# Side-chain replacements in a minibinder against a TraR/DksA zinc finger protein

An arginine at the very end of the target chain marked one edge of the binding site, offering both a positive charge and backbone groups for hydrogen bonding. The target was the TraR/DksA C4-type zinc finger protein from Omnitrophica bacterium, and the binder was a 66-residue minibinder that met it with two helices. All structures and binding outcomes described here were computed, not measured experimentally.

Target sequence: MTLTRAEKEEIKAAIEARIREIEASLPSLEDTAKPVEPDVSLGRLTRMDAMQIQQMQEANLQVARSNIERLHHSLQIIDTEQFGRCRYCKNMIGLERLKALPESTMCINCAEKFGR

Starting binder sequence: SLEEILAKIWRMIDDLEQMRQILEKKLEKSDSEAIKRLLENTNQQLPQAYELKDELLEEIEEEKSQ

Co-folded model of the target and the binder:
């Protein structure tokens, strides 16, 4: 598969916008991922519910950081033939999927089968 | 638009897959009931998200055929 120059520029813009969006959310994610305070803002939660919320928020922070790393990697390779190819089946990732999820290294079929 | 909703679903699926991997790694290090419950919820959400993706793709194809 070969992306046109216009398609690459559109995807580059999407990557840059996505990075800005995630970076804007990082301060809030980092604050909510801190260890649980005795008086959490979510009201009268049990200790177990508070631990679950904290673990979810920590995992969300890790996902956000991983996504930024994946987006930067996509920028590094976007002008190469590696970009846009599924790492499992080597087939082209569809253009609409690349626009929506430019950090993906898997086509939707492989993502569904192997999404590990 | 349906395409915009599909893009959000694809992103949600990707985030859920990463969440599942993170939670699985955390369970290798610690036997935590809180993490087990989160992983179970994630595993329940993934099939629903994939099913919604399929429904959206079908609906988008129908719109193109009209």
């Amino acid at each position: 598969m070969t992306l046109t120059r216009a398609e690459k520029e559109e995807i580059k813009a999407a990557i840059e916008a996505r990075i800005r969006e995630i970076e804007a959310s990082l301060p809030s994610l980092e604050d909510t991922a801190k260890p649980v305070e005795p008086d959490v803002s979510l009201g009268r939660l049990t200790r177990m519910d508070a631990m679950q919320i904290q673990q979810m928020q920590e995992a969300n922070l890790q996902v956000a950081r991983s996504n930024i790393e994946r987006l930067h990697h996509s920028l590094q390779i976007i002008d190469t033939e590696q970009f846009g190819r599924c790492r499992y089946c080597k087939n082209m990732i569809g253009l609409e999927r690349l626009k929506a999820l430019p950090e993906s290294t898997m086509c939707i079929n492989c993502a569904e089968k192997f999404g590990r | 638009s349906l395409e915009e909703i599909l893009a959000k679903i694809w992103r949600m699926i990707d985030d859920l897959e990463q969440m599942r991997q993170i939670l699985e790694k955390k369970l290798e290090k610690s036997d935590s009931e809180a993490i087990k419950r989160l992983l179970e919820n994630t595993n329940q959400q993934l099939p629903q998200a994939y099913e919604l993706k399929d429904e959206l793709l079908e609906e988008i194809e129908e719109e193109k055929s009209q």

Each mutant was made from the running best, initially the starting design, and compared with it.

## R37S and E51D

In the binder's second helix, Arg37 lay against target Gln52, while Glu51 had no stable partner. Together, R37S and E51D favored predicted binding, and the mutant became the running best. Ser37 only grazed Gln52, Asp51 formed a salt bridge with target Arg116, and binder Arg11 lost its bridge to target Glu103. Securing the terminal arginine may have helped, although neither replacement was tested alone.

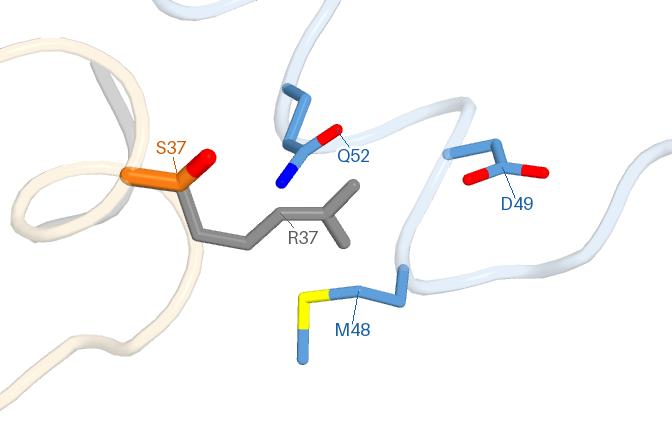
R37S near target Met48, Asp49 and Gln52, with the old side chain in gray, the new one in orange and target residues in blue. The close-ups each come from a single predicted structure, whose polar contacts are dashed; a bond that most other predictions lack is treated as absent in the text.

## D51T and D54Q

Binder Asp51 and Asp54 both paired with target Arg116, and Asp54 also lay near the like charge of target Glu112. When D51T and D54Q were evaluated, the result was a far looser predicted binder than the running best. The mutant could not be placed reliably on the target. Removing both negative charges beside Arg116 may have released this end of the interface.

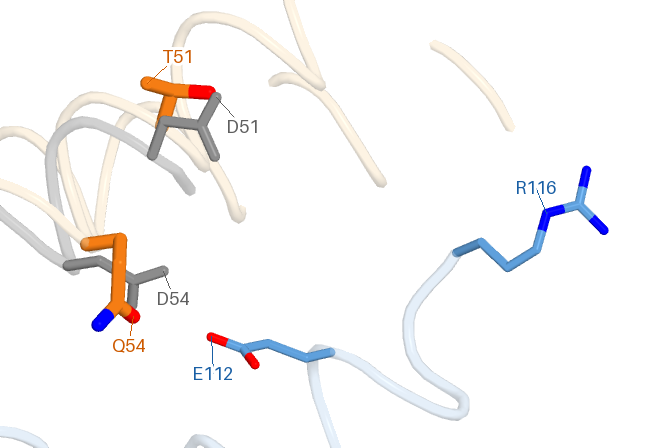
D51T and D54Q with target Glu112 and Arg116.

## L23F and Y50F

Leu23, in the binder's first helix, brushed target Ala59. Binder Tyr50 rested on target Glu112 and Arg116 and hydrogen-bonded to the Ala111 backbone. In terms of predicted binding, L23F with Y50F was a large improvement, and both were carried forward. Phe23 settled against Ala59, while Phe50 contacted target Ala111, Glu112, Gly115 and Arg116. Better nonpolar packing at either site could explain the gain, which came despite the loss of the tyrosine hydroxyl.

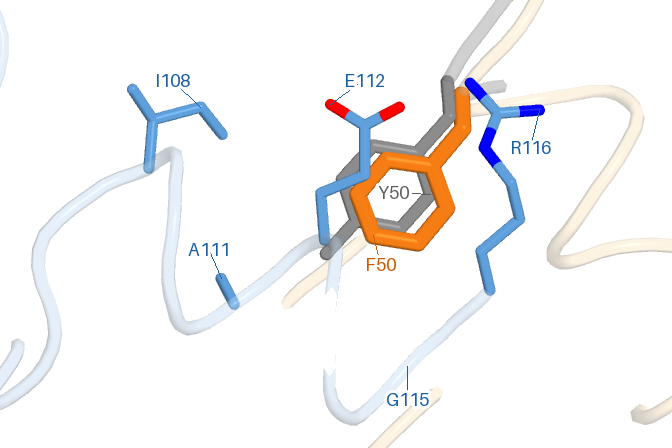
Y50F with target Ile108, Ala111, Glu112, Gly115 and Arg116.

## R11I and D14K

Binder Arg11 touched target Arg18 and Leu101 and hydrogen-bonded to the Ala100 backbone. One turn along, Asp14 touched Leu101 and formed a salt bridge with target Arg70. Per the model, binding after R11I and D14K moved sharply downward, and no dependable binding geometry emerged. Lysine would be expected to repel Arg70, and an isoleucine side chain cannot donate a hydrogen bond, so either could have been responsible.

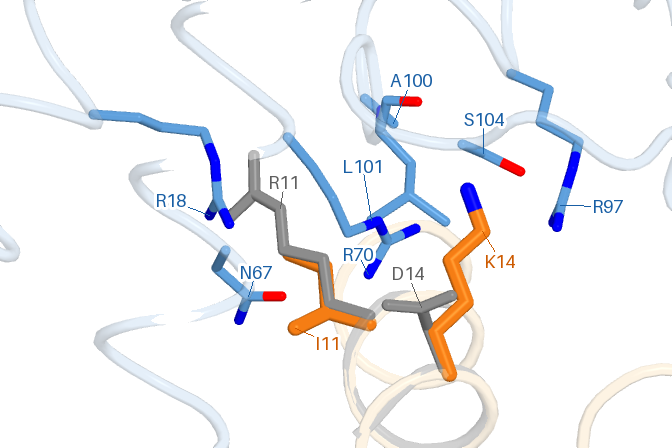
R11I and D14K, laid onto the earlier design's pose, with target residues including Arg18, Arg70, Ala100 and Leu101.

## W10M and D51E

Binder Trp10 spread across target Glu96, Arg97 and Ile108, and Asp51 paired with target Arg116. The binder with W10M and D51E was expected to bind far less avidly than the running best. Its position on the target was uncertain. Because the starting design had docked with Glu51, loss of the broad indole ring seemed the likelier cause, though this mutant did not separate the two.

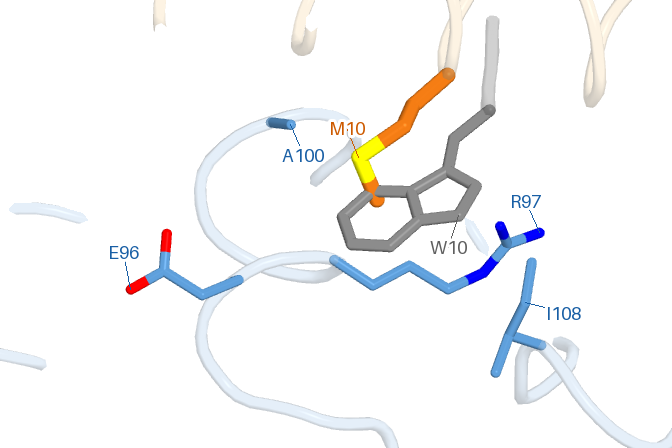
W10M with target Glu96, Arg97, Ala100 and Ile108.

## L46I and K53R

In the binder's second helix, Leu46 skimmed target Gly115, while Lys53 lay against target Ile108 and paired with Glu112. L46I with K53R strongly disfavored predicted binding. Ile46 remained peripheral, and Arg53 kept the salt bridge but left Ile108. Binder Phe50 and Asp51 also lost their interactions with target Arg116. Either the bulkier guanidinium group or the β-branched isoleucine may have disturbed the fit against the target's C-terminal end.

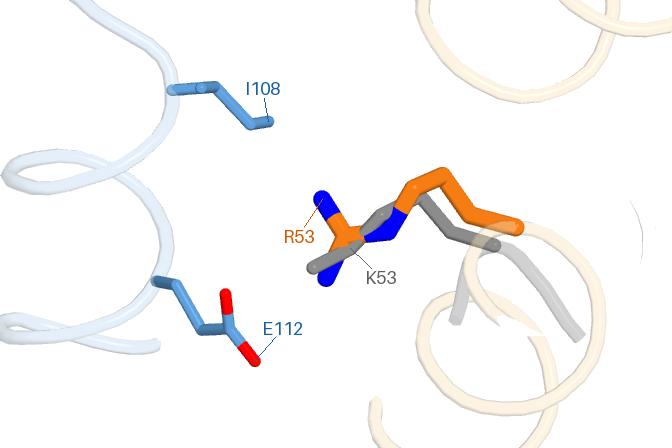
K53R with target Ile108 and Glu112.

## E17L and F50Y

Binder Glu17 and Phe50 both contacted target Gly115, with Phe50 also covering Ala111, Glu112 and Arg116. Evaluation of E17L and F50Y gave a looser predicted binder than the running best. Leu17 made only glancing contact with Ala111 and Gly115, and Tyr50 regained its hydrogen bond to the Ala111 backbone. Leucine may have suited this polar backbone poorly, or the restored bond may not have repaid the cost of stripping water from the hydroxyl.

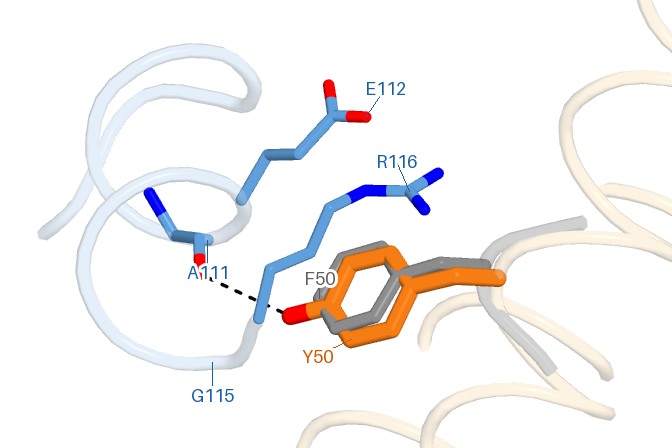
F50Y with target Ala111, Glu112, Gly115 and Arg116.

## Q18E

Gln18, in the binder's first helix, rested on target Val63 and hydrogen-bonded to Ser66 and Asn67. For predicted binding, Q18E was a large step backward. Glu18 kept the Val63 and Ser66 contacts but lost the bond to Asn67. It paired with target Arg70, while binder Asp14 switched from Arg70 to target Arg97. The new salt bridge apparently came at the expense of a better network, built on an amide that could both donate and accept hydrogen bonds.

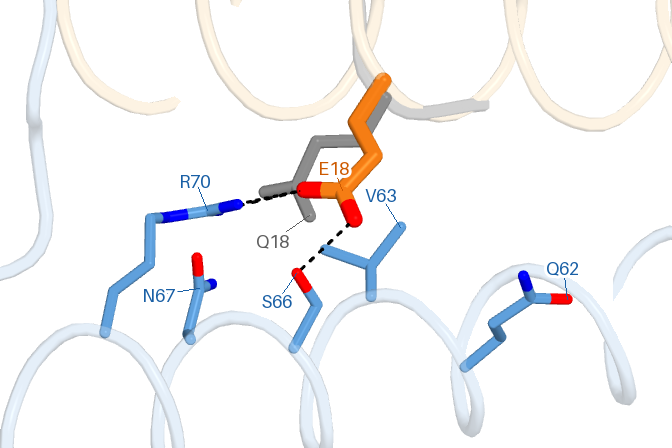
Q18E with target Gln62, Val63, Ser66, Asn67 and Arg70.

## S37P

Binder Ser37 was in light contact with target Gln52. Modelled binding after S37P moved neither up nor down to any clear degree, and serine was retained. Pro37 touched Gln52 just as lightly, and binder Phe23 gained contact with target Met56. Proline often disrupts helices, but its location early in the second helix may have limited the cost.

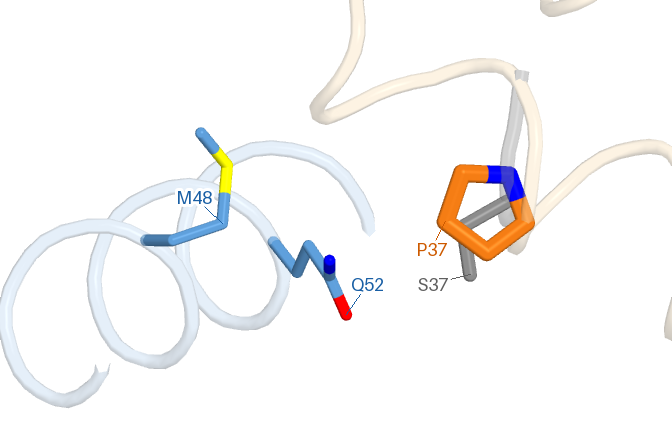
S37P with target Met48 and Gln52.

## Q18R and S37L

Binder Gln18 engaged target Val63, Ser66 and Asn67, whereas Ser37 scarcely reached target Gln52. With Q18R and S37L, the binder was predicted to bind far less avidly than the running best. Leu37 packed against Gln52. The new arginine preserved the hydrogen bonds to Ser66 and Asn67 but pressed against target Arg70. Charge repulsion was a plausible cause, although a contribution from leucine could not be excluded.

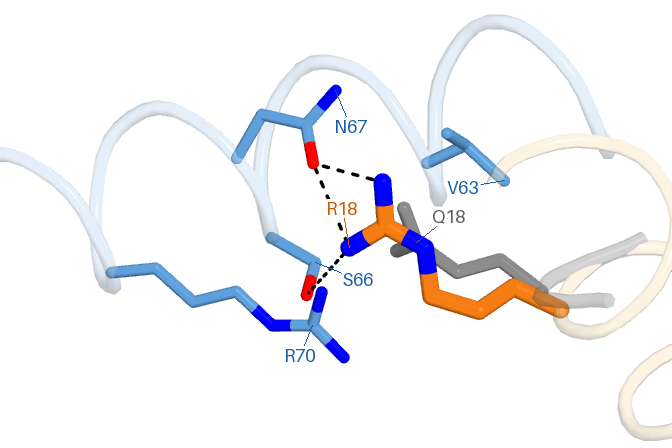
Q18R with target Val63, Ser66, Asn67 and Arg70.

## D54S

Binder Asp54 lay between an attractive partner, target Arg116, and a repulsive one, target Glu112. D54S had an essentially neutral influence on predicted binding and was not kept. Ser54 made only slight contact with Glu112. The lost salt bridge and the relieved repulsion may have cancelled, with binder Asp51 still available to hold Arg116.

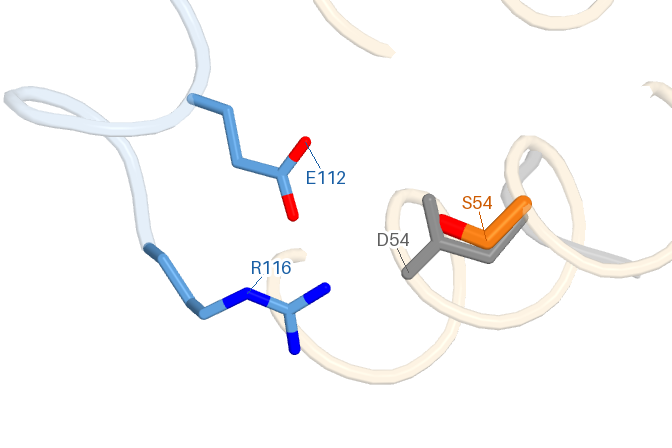
D54S with target Glu112 and Arg116.

## E17Q

Glu17, in the binder's first helix, lay against target Gly115. When E17Q was evaluated, it yielded a tighter predicted binder, which became the running best. Gln17 hydrogen-bonded to the backbones of target Ala111 and Gly115. Binder Arg20 gained a bond to the target's Arg116 backbone, while Asp54 lost its bridge to that residue. The amide probably helped by donating hydrogen bonds to backbone carbonyls, which neither a glutamate nor a leucine side chain could do.

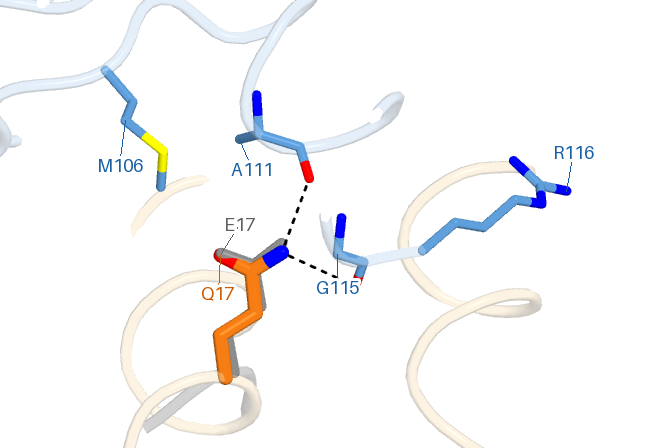
E17Q with target Met106, Ala111, Gly115 and Arg116.

## W10F and L38N

Binder Trp10 covered target Glu96, Arg97 and Ile108, and Leu38 sat among target Gln52, Gln55 and Met56. In predicted binding, W10F with L38N was neither a clear gain nor a clear loss, and the running best was unchanged. Phe10 retained Arg97 and Ile108, while Asn38 touched Met56 and hydrogen-bonded to the Gln52 backbone. A smaller aromatic ring may have sufficed, though opposing effects of the two replacements remained possible.

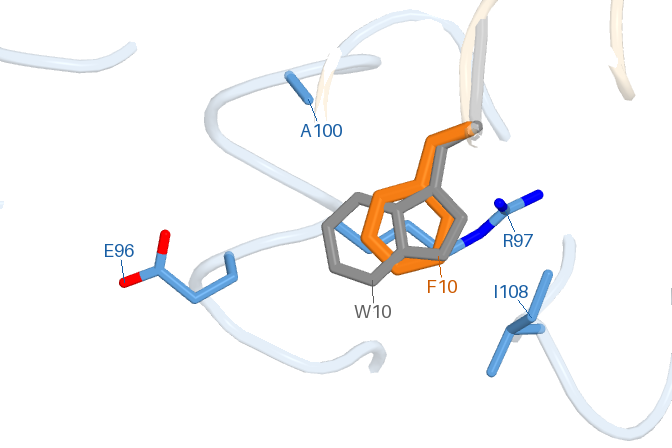
W10F with target Glu96, Arg97, Ala100 and Ile108.

## D14S and K53R

Binder Asp14 bridged to target Arg70 and touched Leu101, while binder Lys53 engaged target Ile108 and Glu112. Computed binding after D14S and K53R moved steeply downward. Ser14 kept only the Leu101 contact, and Arg53 again held Glu112 without reaching Ile108. Binder Gln17 also lost its bond to target Gly115. Both the missing salt bridge and the poorer packing could have contributed, since neither position was changed alone.

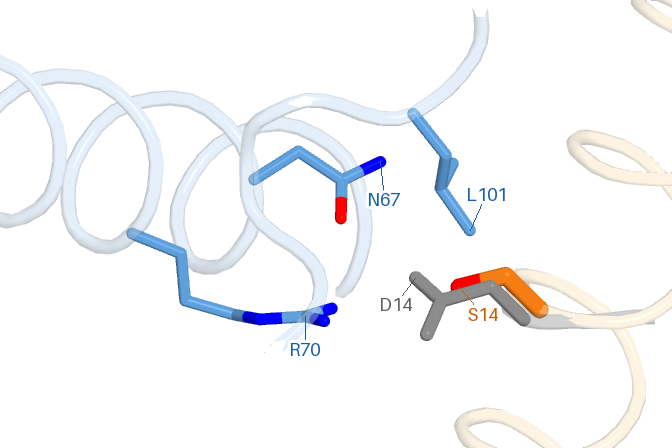
D14S with target Asn67, Arg70 and Leu101.

## R11A and E33A

Binder Arg11 lay against target Arg18 and bonded to the Ala100 backbone, while binder Glu33 touched target Met48. The mutant carrying R11A and E33A was expected to bind far less avidly than the running best. Ala11 merely brushed target Leu101, Ala33 had no lasting contact, and binder Trp10 shifted from target Glu96 and Arg97 toward Ala111. Arg11 may have braced this region despite the neighboring positive charge, although E33A could have shared in the loss.

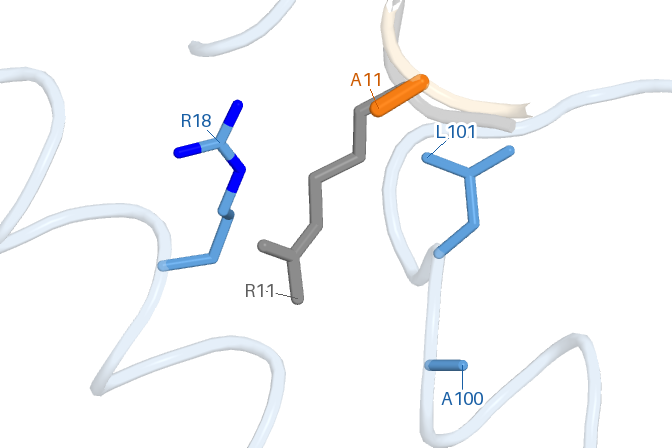
R11A with target Arg18, Ala100 and Leu101.

## R20K and A34V

Binder Arg20 hydrogen-bonded to the backbones of target Gly115 and Arg116, and Ala34 rested on target Met51 and Gln52. R20K with A34V had a roughly neutral influence on predicted binding and was not adopted. Lys20 lost those bonds and only grazed Arg116, whereas Val34 extended its packing to target Gln55. The added packing may have offset the lost bonds, or neither may have mattered much.

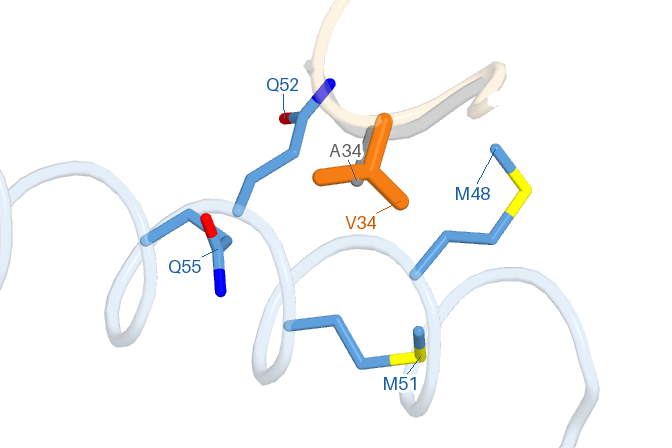
A34V with target Met48, Met51, Gln52 and Gln55.

## The design carrying E17Q, L23F, S37 and the other retained replacements

The best design overall combined E17Q, L23F, R37S, Y50F and E51D. It was predicted to bind far better than the starting design, and its interface was modelled with confidence.

Final binder sequence: SLEEILAKIWRMIDDLQQMRQIFEKKLEKSDSEAIKSLLENTNQQLPQAFDLKDELLEEIEEEKSQ

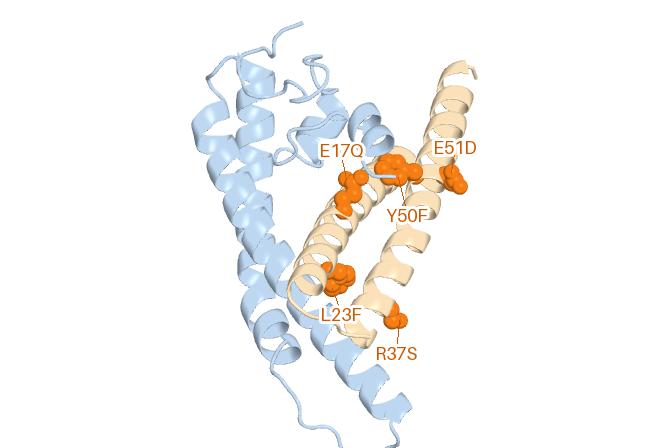
The whole final complex, with the target in pale blue, the binder in pale orange and the side chains that differ from the start as orange spheres.

## What the predictions favored

On the binder's first helix, the predictions favored an aromatic ring at position 10 against target Arg97 and Ile108, arginine at 11 reaching the Ala100 backbone, and aspartate at 14 facing Arg70. Single replacements gave the clearest support to glutamine at 17, for the target's Ala111 and Gly115 backbones, and at 18, for Ser66 and Asn67.

Phenylalanines at binder positions 23 and 50 were favored as a pair, against target Ala59 and the C-terminal segment. On the second helix, the preferred designs had aspartate at 51 for target Arg116 and lysine at 53 spanning Ile108 and Glu112. These preferences, like those at 10, 11 and 14, were inferred from paired replacements. Binder positions 20, 34, 37, 38 and 54 each tolerated at least one change.

The predictions argued against either charge at binder position 18, removing the acid at 14, or neutralizing 51 and 54 together. Mutants with methionine at 10, a nonpolar residue at 11 or arginine at 53 also fared poorly.